Biochemist: The target is the CBM21 domain of glucoamylase 1 from Rhizopus oryzae: ASIPSSASVQLDSYNYDGSTFSGKIYVKNIAYSKKVTVIYADGSDNWNNNGNTIAASYSAPISGSNYEYWTFSASINGIKEFYIKYEVSGKTYYDNNNSANYQVS

The starting antibody Fv, numbered sequentially along each chain, is: VH: QVQLVQSGAEVKKPGASVKVSCKASGYTFTDYIINWVRQATGQGLEWMGWMDPQDGDTGYAQKFQGRVTMTRNTSISTAYMELSSLRSEDTAVYYCARQELGDGYGPSPYLGVWGQGTTVTVSS VL: QSVLTQPPSVSAAPGQKVTISCSGSSSSFGRPYVYWYQQLPGTAPKLLIYSDNKRPSGIPDRFSGSKSGTSATLGITGLQTGDEADYYCGTNGFSLTDPIVFGGGTKLTVL

Folding the sequences together gives this model.
């Protein structure tokens, strides 16, 4: 994807090779203290009941914009779909791909 | 020249509301978050909240939740802060300030350009 | 309340040096950058130092910033009477709820 026009958090790209799930996220630099979490369903489409979360980490600024890159990487035996949760300045934002979530093939 | 020019001083009675304007010039208004900061006479700086002109999104300090509204009119590059249910302790100078973009030295936002301030006096 | 501690006042003679401290907790203060603002009497704050030690265009090099451990320092050399002002440190908030935090301010008197 390209830099968002207004969303506070948005997936740029991901990769899953059957064992390593990784990706990059556009995050609007609203405030310094941020928490960005990838929340996923396992291969059986089961969510958070197994602690199915991955913490993303700050990676780099994007020069000339109010966005920055955050990245994630985790060893996961099976993943079917995911969305992104972004907490900042007392607010919570989601990227859930317009309520469809991101489907992992 | 990047500039933030605020509306003039206001005198209000307790219980009234005040709306302060902050007109931006010299840059693309929708690219930068605007913060509002106030300062009572002889006191320090107190952060009130932020507003993103791109989509109108906001975040307010807990102290002001329910009393403050921050808005914008992008066609005239102007930000607004409205504070309701005024009390005498709301007497202060109110500033708008532009939150700077990343410059490759880290993600920490800071306030690089300030308006001249708007004095609001709340007297009984 | 401010979570950044500054001395309430400092003073020095013209031509001398002065430092102004700004203290936070070690676990919080080591991550976020520190900013310094000058507020001349009757005026709006002006950014002096960003990202711990960077000067915006137009700020003379006699103003300097540093950060070590739990403390940040604004240094001013070659003091002038026009430097008489209130000085505030600021940082990003230490929690997900408070994005900008100011110190209580330091009044500099040039004697």
């Amino acid at each position: 994807a390209s830099i968002p026009s207004s969303a506070s958090v948005q997936l740029d790209s991901y990769n899953y090779d059957g064992s390593t799930f990784s990706g990059k996220i556009y995050v609007k630099n609203i405030a310094y203290s941020k928490k960005v979490t990838v929340i996923y369903a396992d291969g059986s489409d089961n969510w958070n009941n197994n602690g199915n979360t991955i913490a993303a980490s700050y990676s780099a600024p994007i020069s000339g914009s109010n966005y920055e890159y955050w990245t994630f990487s985790a060893s996961i035996n099976g993943i079917k779909e995911f969305y992104i949760k972004y907490e900042v300045s007392g607010k919570t934002y989601y990227d859930n791909n317009n309520s469809a979530n991101y489907q992992v093939s | 020249q990047v500039q933030l020019v605020q509306s003039g001083a206001e005198v209000k009675k307790p219980g009234a509301s005040v709306k302060v304007s902050c007109k931006a010039s010299g840059y693309t208004f929708t690219d930068y978050i605007i913060n509002w900061v106030r300062q009572a006479t002889g006191q320090g700086l107190e952060w009130m909240g932020w507003m993103d002109p791109q989509d109108g999104d906001t975040g307010y300090a807990q102290k002001f939740q329910g009393r403050v509204t921050m808005t914008r009119n992008t066609s005239i590059s102007t930000a607004y802060m409205e504070l309701s249910s005024l009390r005498s302790e709301d007497t202060a100078v109110y500033y708008c300030a532009r939150q700077e973009l990343g410059d490759g030295y880290g993600p920490s936002p800071y306030l690089g350009v300030w308006g001249q301030g708007t004095t609001v006096t709340v007297s009984s | 309340q401010s979570v950044l501690t500054q001395p309430p006042s400092v003073s020095a003679a013209p031509g001398q040096k002065v430092t102004i401290s700004c203290s936070g907790s070690s676990s919080s203060f080591g991550r976020p950058y520190v900013y310094w603002y000058q507020q001349l009497p009757g005026t709006a704050p002006k950014l002096l130092i960003y990202s711990d030690n960077k000067r915006p265009s137009g700020i003379p090099d006699r103003f300097s910033g540093s950060k070590s451990g739990t403390s940040a320092t604004l240094g001013i050399t070659g003091l002038q009477t026009g430097d008489e002002a209130d000085y505030y440190c600021g940082t990003n908030g230490f929690s997900l709820t408070d994005p900008i935090v100011f110190g209580g301010g330091t009044k500099l008197t040039v004697l």

Structural biologist: All the structures and outcomes here are predictions from a model, untested by experiment.

Biochemist: The first trial is heavy Q54E. What does the glutamine do, and how does glutamate fare?

Structural biologist: Heavy Gln54, in CDR-H2, rests against target Ser5 and hydrogen-bonds to its backbone. Predicted affinity falls, so the start remains the incumbent. No reliable pose emerges, but glutamate cannot donate a side-chain hydrogen bond and adds charge to an already acidic loop, either of which may hurt.

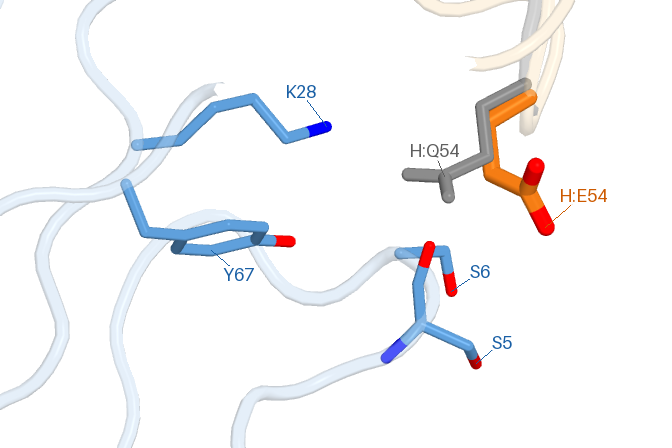
Heavy Q54E, with the old side chain gray, the new one orange, and target Ser5, Ser6, Lys28 and Tyr67 blue. Here and below, any dashes link polar atoms that lie close in one sampled model; a bond that most other predictions lack is treated as absent in the text.

Biochemist: What about light P99Y, in CDR-L3?

Structural biologist: Light Pro99 lies against target Ala31. The variant is predicted to bind more weakly and is dropped. Its placement is uncertain; a tyrosine ring may simply be too large for this space.

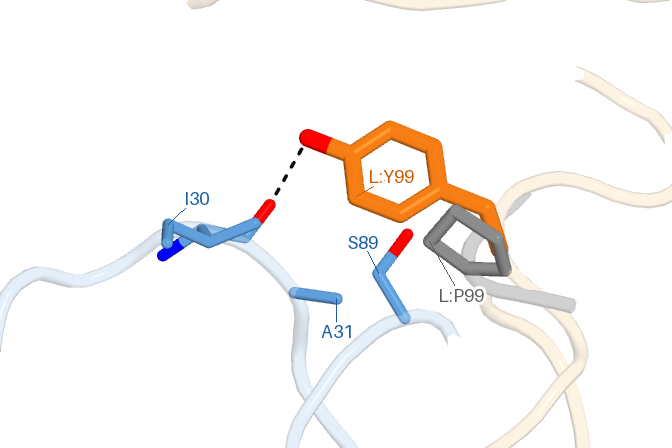
Light P99Y with target Ile30, Ala31 and Ser89.

Biochemist: How does heavy W50Y/L101Y do?

Structural biologist: Heavy Trp50, in CDR-H2, covers target Ile30 and hydrogen-bonds to Ser89, while heavy Leu101, in CDR-H3, lies along target Gly64, Ser65 and Asn66. The pair comes out far behind in the prediction, with no dependable pose. Tyrosine may fail to reproduce the indole's contacts at one site or crowd the target loop at the other; the two effects cannot be separated.

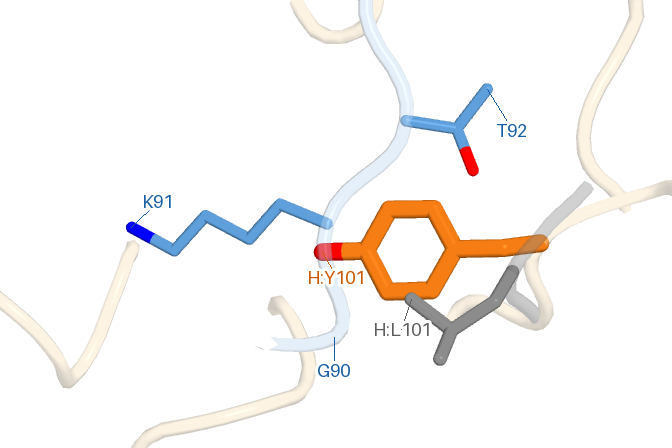
Heavy L101Y with target Gly90, Lys91 and Thr92, the old binder overlaid on the new pose.

Biochemist: And light P32L?

Structural biologist: Light Pro32, in CDR-L1, sits against target Tyr32. Predicted affinity falls sharply, and the model cannot place the antibody with confidence. Leucine probably needs more room than there is beside that ring.

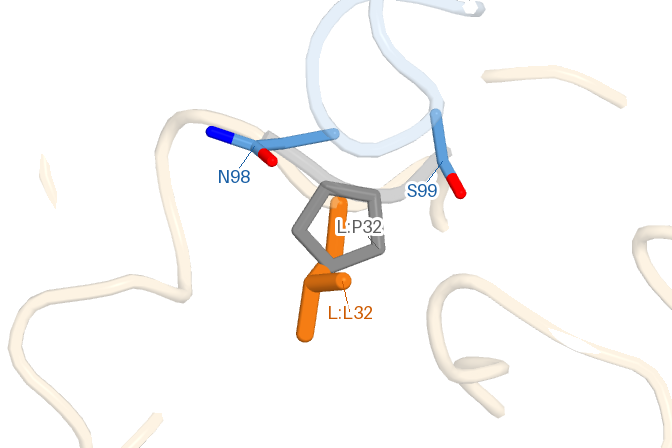
Light P32L with target Asn98 and Ser99, the old binder overlaid on the new pose.

Biochemist: What happens with light N92D?

Structural biologist: Light Asn92, in CDR-L3, also contacts target Tyr32. The substitution is predicted to be advantageous, and this design becomes the incumbent. Aspartate keeps the packing and adds a hydrogen bond to the tyrosine's backbone, while heavy Asp52 and Asp55 settle against target Lys28 and Ser6, respectively. A carboxylate of nearly the same shape may suit this spot, though the new bond need not be the cause.

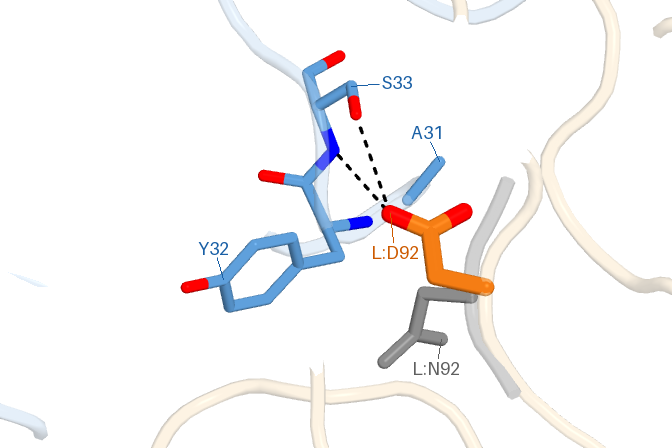
Light N92D with target Ala31, Tyr32 and Ser33.

Biochemist: On that background, what does light P32A do?

Structural biologist: It replaces the same proline beside target Tyr32, and is predicted to be tolerated, without displacing the incumbent. Alanine still meets the ring. Light Tyr33 and Phe94 join it there, heavy Pro109 trades that contact for target Asn29, and light Asp92 loses its hydrogen bond. Taken with the leucine result, this suggests that small size matters more than proline's rigidity.

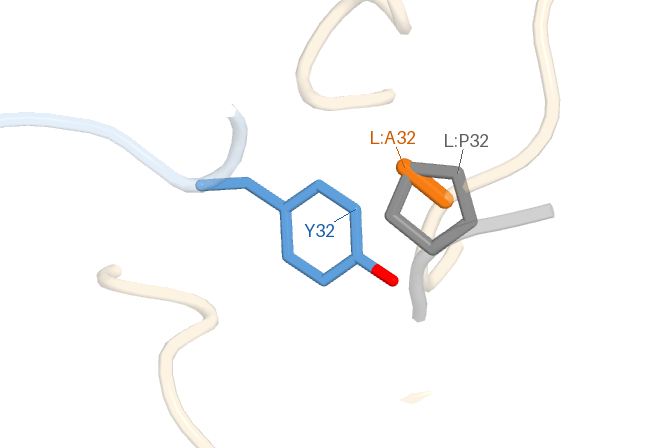
Light P32A with target Tyr32.

Biochemist: Next is heavy I33V/D52Q. What do those residues touch?

Structural biologist: Heavy Ile33, in CDR-H1, meets target Ile30, and heavy Asp52, in CDR-H2, lies against target Lys28 in a salt bridge. The variant is predicted to bind far more weakly, and its pose is unresolved. Valine shortens a hydrophobic side chain and glutamine removes a complementary charge, so either could be responsible.

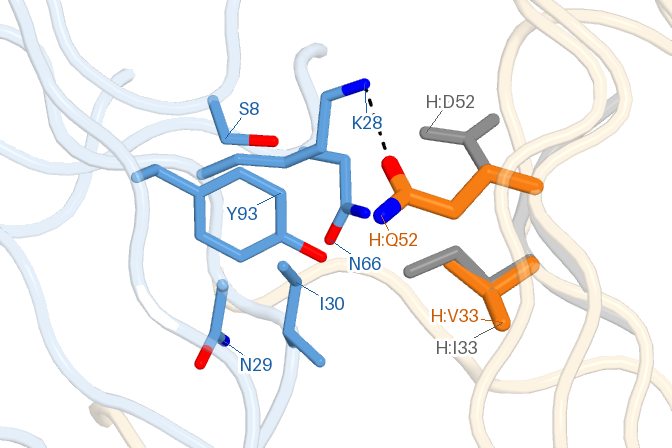
Heavy I33V/D52Q with target residues including Lys28, Asn29 and Ile30.

Biochemist: How about light F94D?

Structural biologist: In the incumbent, light Phe94 of CDR-L3 has no consistent contact with the target. Predicted affinity is essentially unchanged, and the substitution is not kept. Aspartate finds no partner either, which probably explains the tolerance. The contacts that arrived with light N92D disappear at no evident cost, so they may count for little.

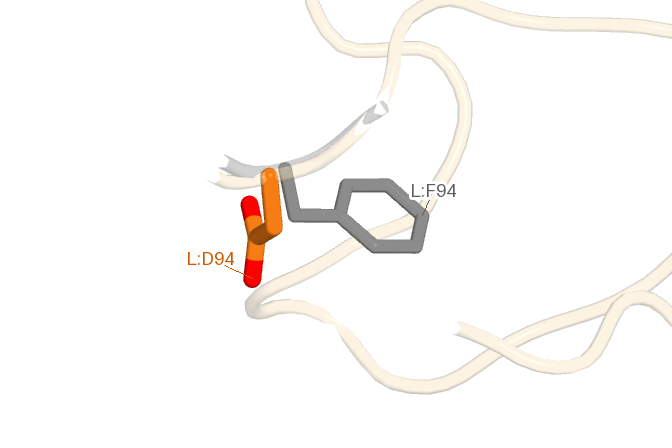
Light F94D, with no target residue near enough to draw.

Biochemist: What does heavy S108I change?

Structural biologist: Heavy Ser108, in CDR-H3, only grazes target Tyr32. The variant comes out level in the prediction, so serine stays. Isoleucine does pack against the ring, but heavy Asp55 leaves target Ser6 and light Asp92 loses its hydrogen bond. Extra hydrophobic contact here seems to bring no net benefit.

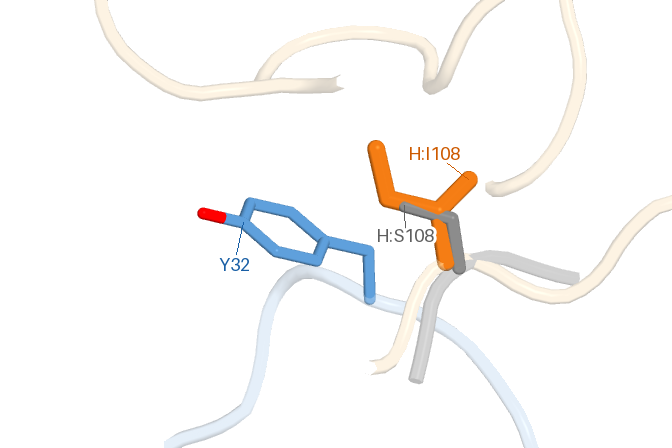
Heavy S108I with target Tyr32.

Biochemist: And heavy Q54G?

Structural biologist: Heavy Gln54 now hydrogen-bonds to target Tyr67 as well as engaging Ser5. Glycine is predicted to be damaging. It makes no lasting contact, and heavy Asp52 and Asp55 lose their packing on target Lys28 and Ser6. Heavy Trp50 gains packing on target Ser89, and light Tyr33 on target Tyr32, but these apparently cannot replace the glutamine's polar interactions.

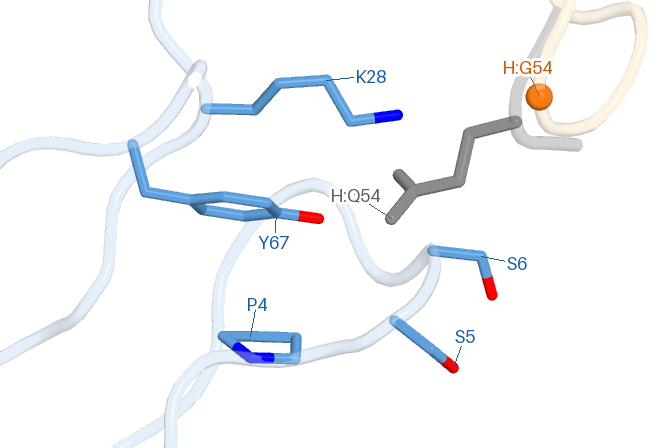
Heavy Q54G with target Pro4, Ser5, Ser6, Lys28 and Tyr67.

Biochemist: Staying in CDR-H2, what comes of heavy D57L?

Structural biologist: Heavy Asp57 forms a salt bridge with target Lys91, and both touches and hydrogen-bonds to Tyr93. Predicted affinity falls steeply. There is no trustworthy pose to inspect, but leucine can supply neither polar interaction, which is a likely cause.

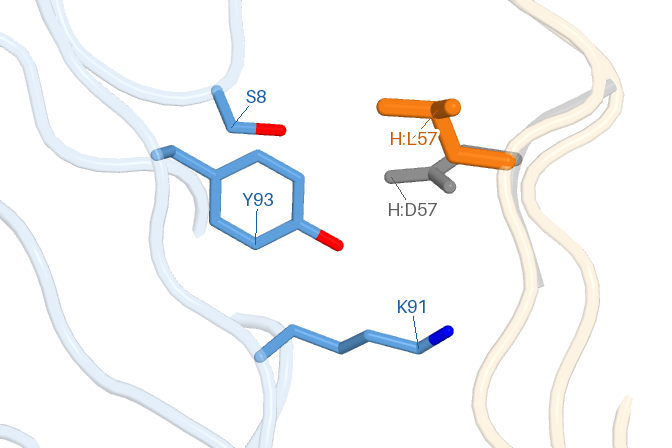
Heavy D57L with target Ser8, Lys91 and Tyr93.

Biochemist: What about heavy D57E?

Structural biologist: This keeps the charge facing target Lys91 and Tyr93. It too comes out far behind in the prediction, with no settled binding mode. Glutamate is just one methylene longer, so I infer that the site needs aspartate's exact reach, and that charge alone is insufficient.

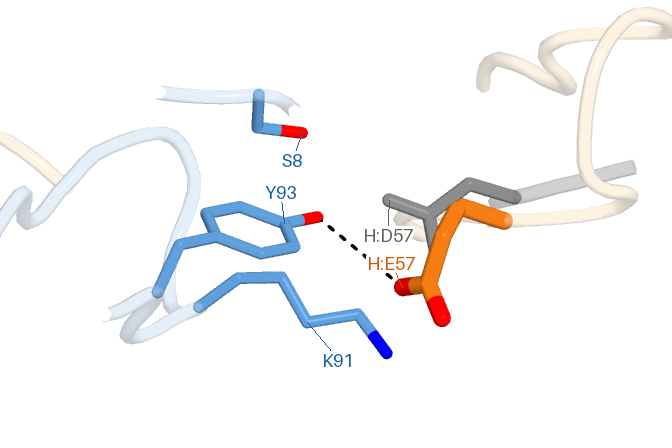
Heavy D57E with target Ser8, Lys91 and Tyr93.

Biochemist: How does heavy Q99K/G104P fare, in CDR-H3?

Structural biologist: Heavy Gln99 hydrogen-bonds to the backbone of target Asn29 and Ile30, while heavy Gly104 just brushes target Pro61. Together the substitutions are predicted to be very damaging, and no convincing complex forms. Lysine may put an unpaired charge where an amide fitted, or proline may distort the loop; this trial cannot say which.

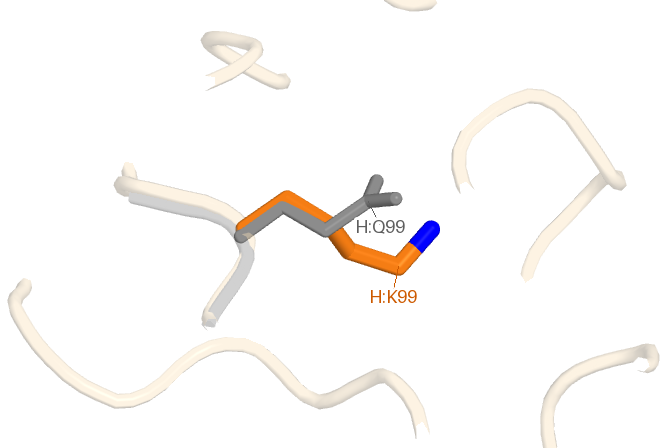
Heavy Q99K, the old binder overlaid on the new pose, with no target residue near enough to draw.

Biochemist: And heavy P109H/light D92N?

Structural biologist: Heavy Pro109, in CDR-H3, nestles against target Ala31 and Tyr32, and light Asp92 touches that tyrosine and bonds to its backbone. This design is predicted to bind much more weakly, with an uncertain pose. The light substitution undoes an earlier gain, and histidine may crowd a snug site, though it is not tested alone.

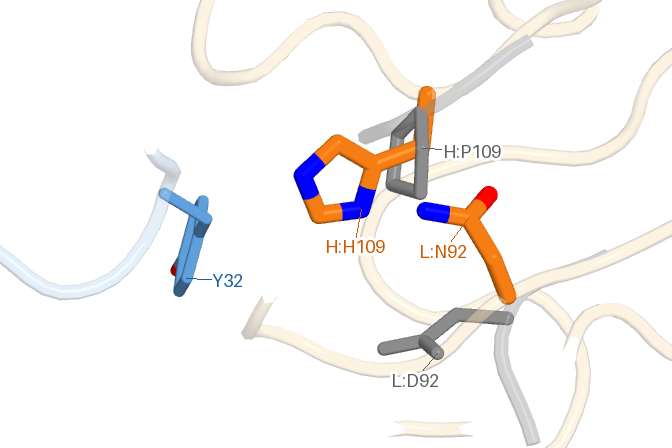
Heavy P109H/light D92N with target Tyr32, the old binder overlaid on the new pose.

Biochemist: What happens with heavy G104M?

Structural biologist: The glycine makes only glancing contact with target Pro61. Predicted affinity rises, and the new incumbent carries heavy G104M alongside light N92D. Methionine scarcely touches that proline either, and light Asp92 loses its hydrogen bond, so the contacts do not explain the gain. Replacing glycine might restrain CDR-H3, but that is conjecture.

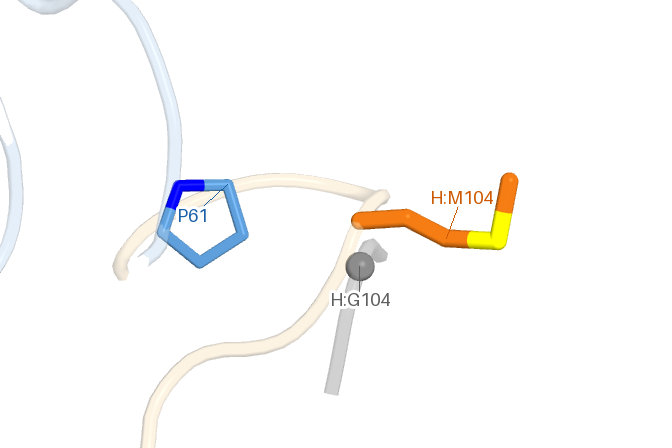
Heavy G104M with target Pro61.

Biochemist: How about light L96R?

Structural biologist: Light Leu96, in CDR-L3, fits among target Ser33, Lys34, Lys35 and Glu87, and its backbone hydrogen-bonds to that of target Ser89 and Gly90. Arginine comes out far behind in the prediction and yields no reliable pose. Despite the nearby glutamate, a long cation beside two lysines is probably a poor fit, and could disturb the backbone pairing.

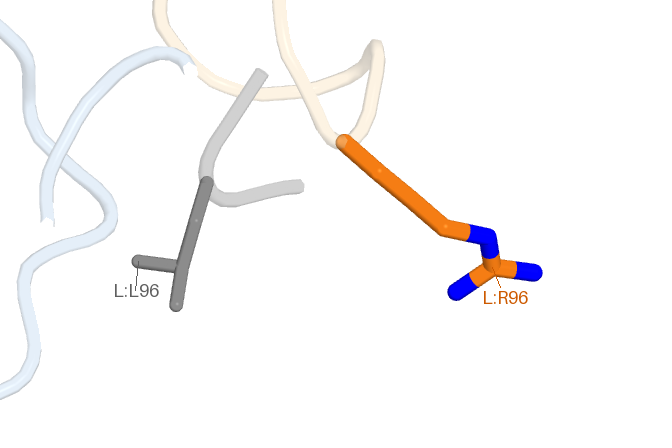
Light L96R, the old binder overlaid on the new pose, with no target residue near enough to draw.

Biochemist: In the same loop, what does light T97E/P99V do?

Structural biologist: Light Thr97 skims target Ser89 and Gly90, and light Pro99 now rests on target Ser89. The variant is predicted to bind more tightly, so both substitutions enter the incumbent. Glutamate remains peripheral, while valine reaches both target Ala31 and Ser89. A compact branched side chain may fill a space too small for tyrosine, but the gain cannot be assigned to either substitution alone.

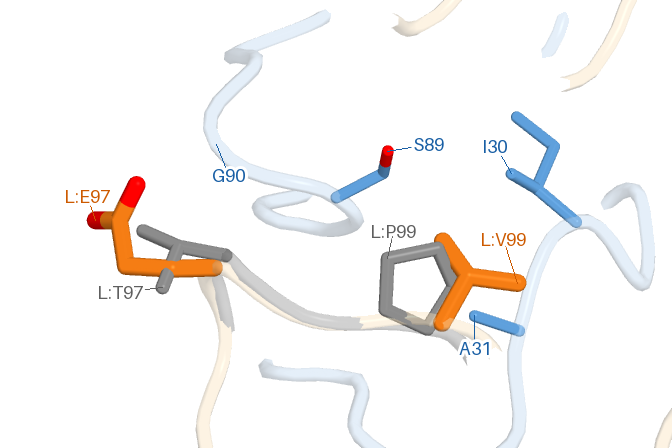
Light T97E/P99V with target Ile30, Ala31, Ser89 and Gly90.

Biochemist: And heavy I33F/light R31T?

Structural biologist: Heavy Ile33 contacts target Ile30. Light Arg31, in CDR-L1, lies against target Tyr32 and hydrogen-bonds to it through its own backbone. Predicted affinity falls a long way, leaving the pose in doubt. Phenylalanine could be too bulky, or threonine too short to cover the tyrosine.

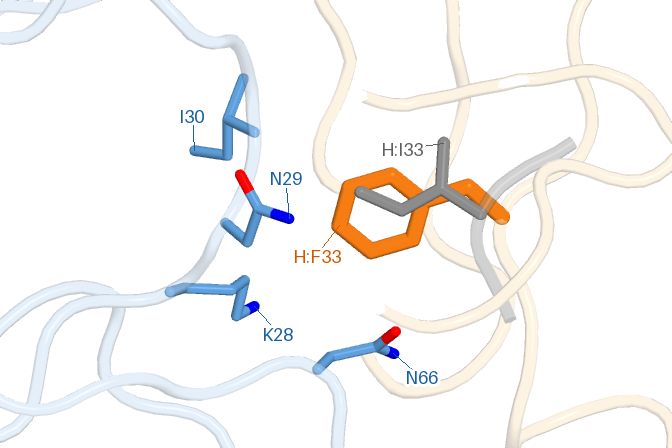
Heavy I33F with target Lys28, Asn29, Ile30 and Asn66.

Biochemist: What comes of heavy Q54E/light D92N?

Structural biologist: Heavy Gln54 engages target Ser5 and Tyr67, and light Asp92 packs against target Tyr32. The pair comes out behind in the prediction, and the incumbent stands. Glutamate touches target Ser6 but makes none of the glutamine's hydrogen bonds. Asparagine keeps the tyrosine contact, joined by heavy Ser108, and a backbone bond to target Ser33 passes from light Gly93 to Ser95. The earlier single substitutions suggest that both changes contribute.

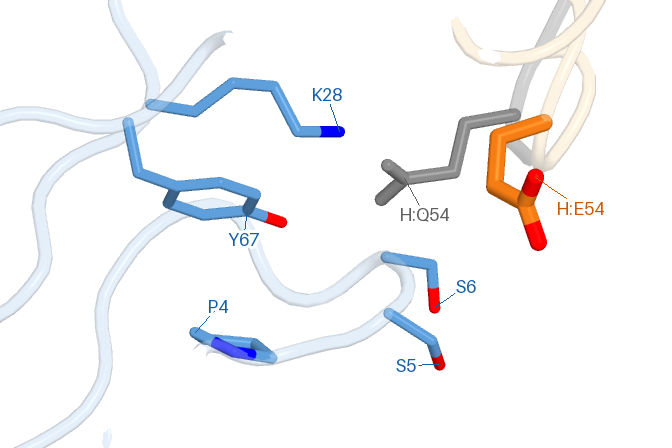
Heavy Q54E with target Pro4, Ser5, Ser6, Lys28 and Tyr67.

Biochemist: Which design is best overall?

Structural biologist: The one with heavy G104M and light N92D/T97E/P99V. It is predicted to bind far more tightly than the start, with moderate confidence in the modelled interface.

Its sequence is: VH: QVQLVQSGAEVKKPGASVKVSCKASGYTFTDYIINWVRQATGQGLEWMGWMDPQDGDTGYAQKFQGRVTMTRNTSISTAYMELSSLRSEDTAVYYCARQELGDMYGPSPYLGVWGQGTTVTVSS VL: QSVLTQPPSVSAAPGQKVTISCSGSSSSFGRPYVYWYQQLPGTAPKLLIYSDNKRPSGIPDRFSGSKSGTSATLGITGLQTGDEADYYCGTDGFSLEDVIVFGGGTKLTVL

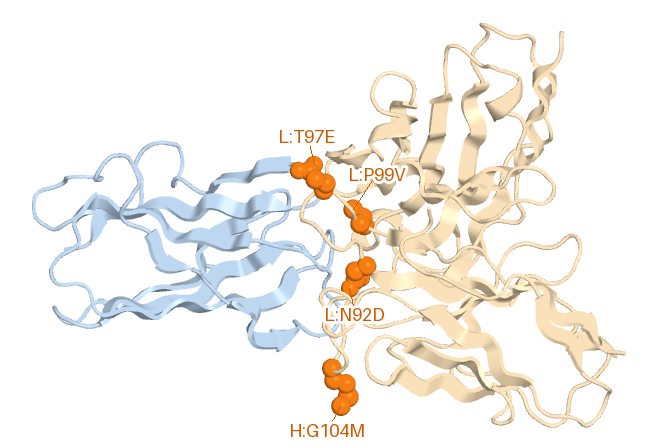
The final complex, with the target pale blue, the binder pale orange and side chains that differ from the start as orange spheres.

Biochemist: So what does this target want from a binder?

Structural biologist: The predictions favor a close fit around the target loop from Asn29 to Ser33. Heavy Ile33 and Trp50 give target Ile30 hydrophobic cover, and the amide of heavy Gln99 bonds to the loop's backbone. Target Tyr32 is surrounded by heavy Pro107 and Pro109, light Arg31, a small residue at light 32 and, preferably, aspartate at light 92. Light Leu96 and heavy Leu101 pack against the flanks. Several of these residues change only in pairs, and heavy Pro107 never does, so their individual requirements are less certain.

In CDR-H2, the predictions favor precisely placed polar groups: heavy Asp52 and Asp55 for target Lys28, heavy Asp57 for target Lys91 and Tyr93, and neutral glutamine at heavy 54. There is more freedom at lightly engaged positions. Methionine is favored at heavy 104, as is glutamate at light 97 together with valine at light 99, while heavy 108 and light 94 each tolerate the substitution tried.

The changes to avoid, on these predictions, are extra bulk at light 32, a large ring at light 99, arginine at light 96, glutamate or glycine at heavy 54, and replacing heavy Asp57, even with glutamate.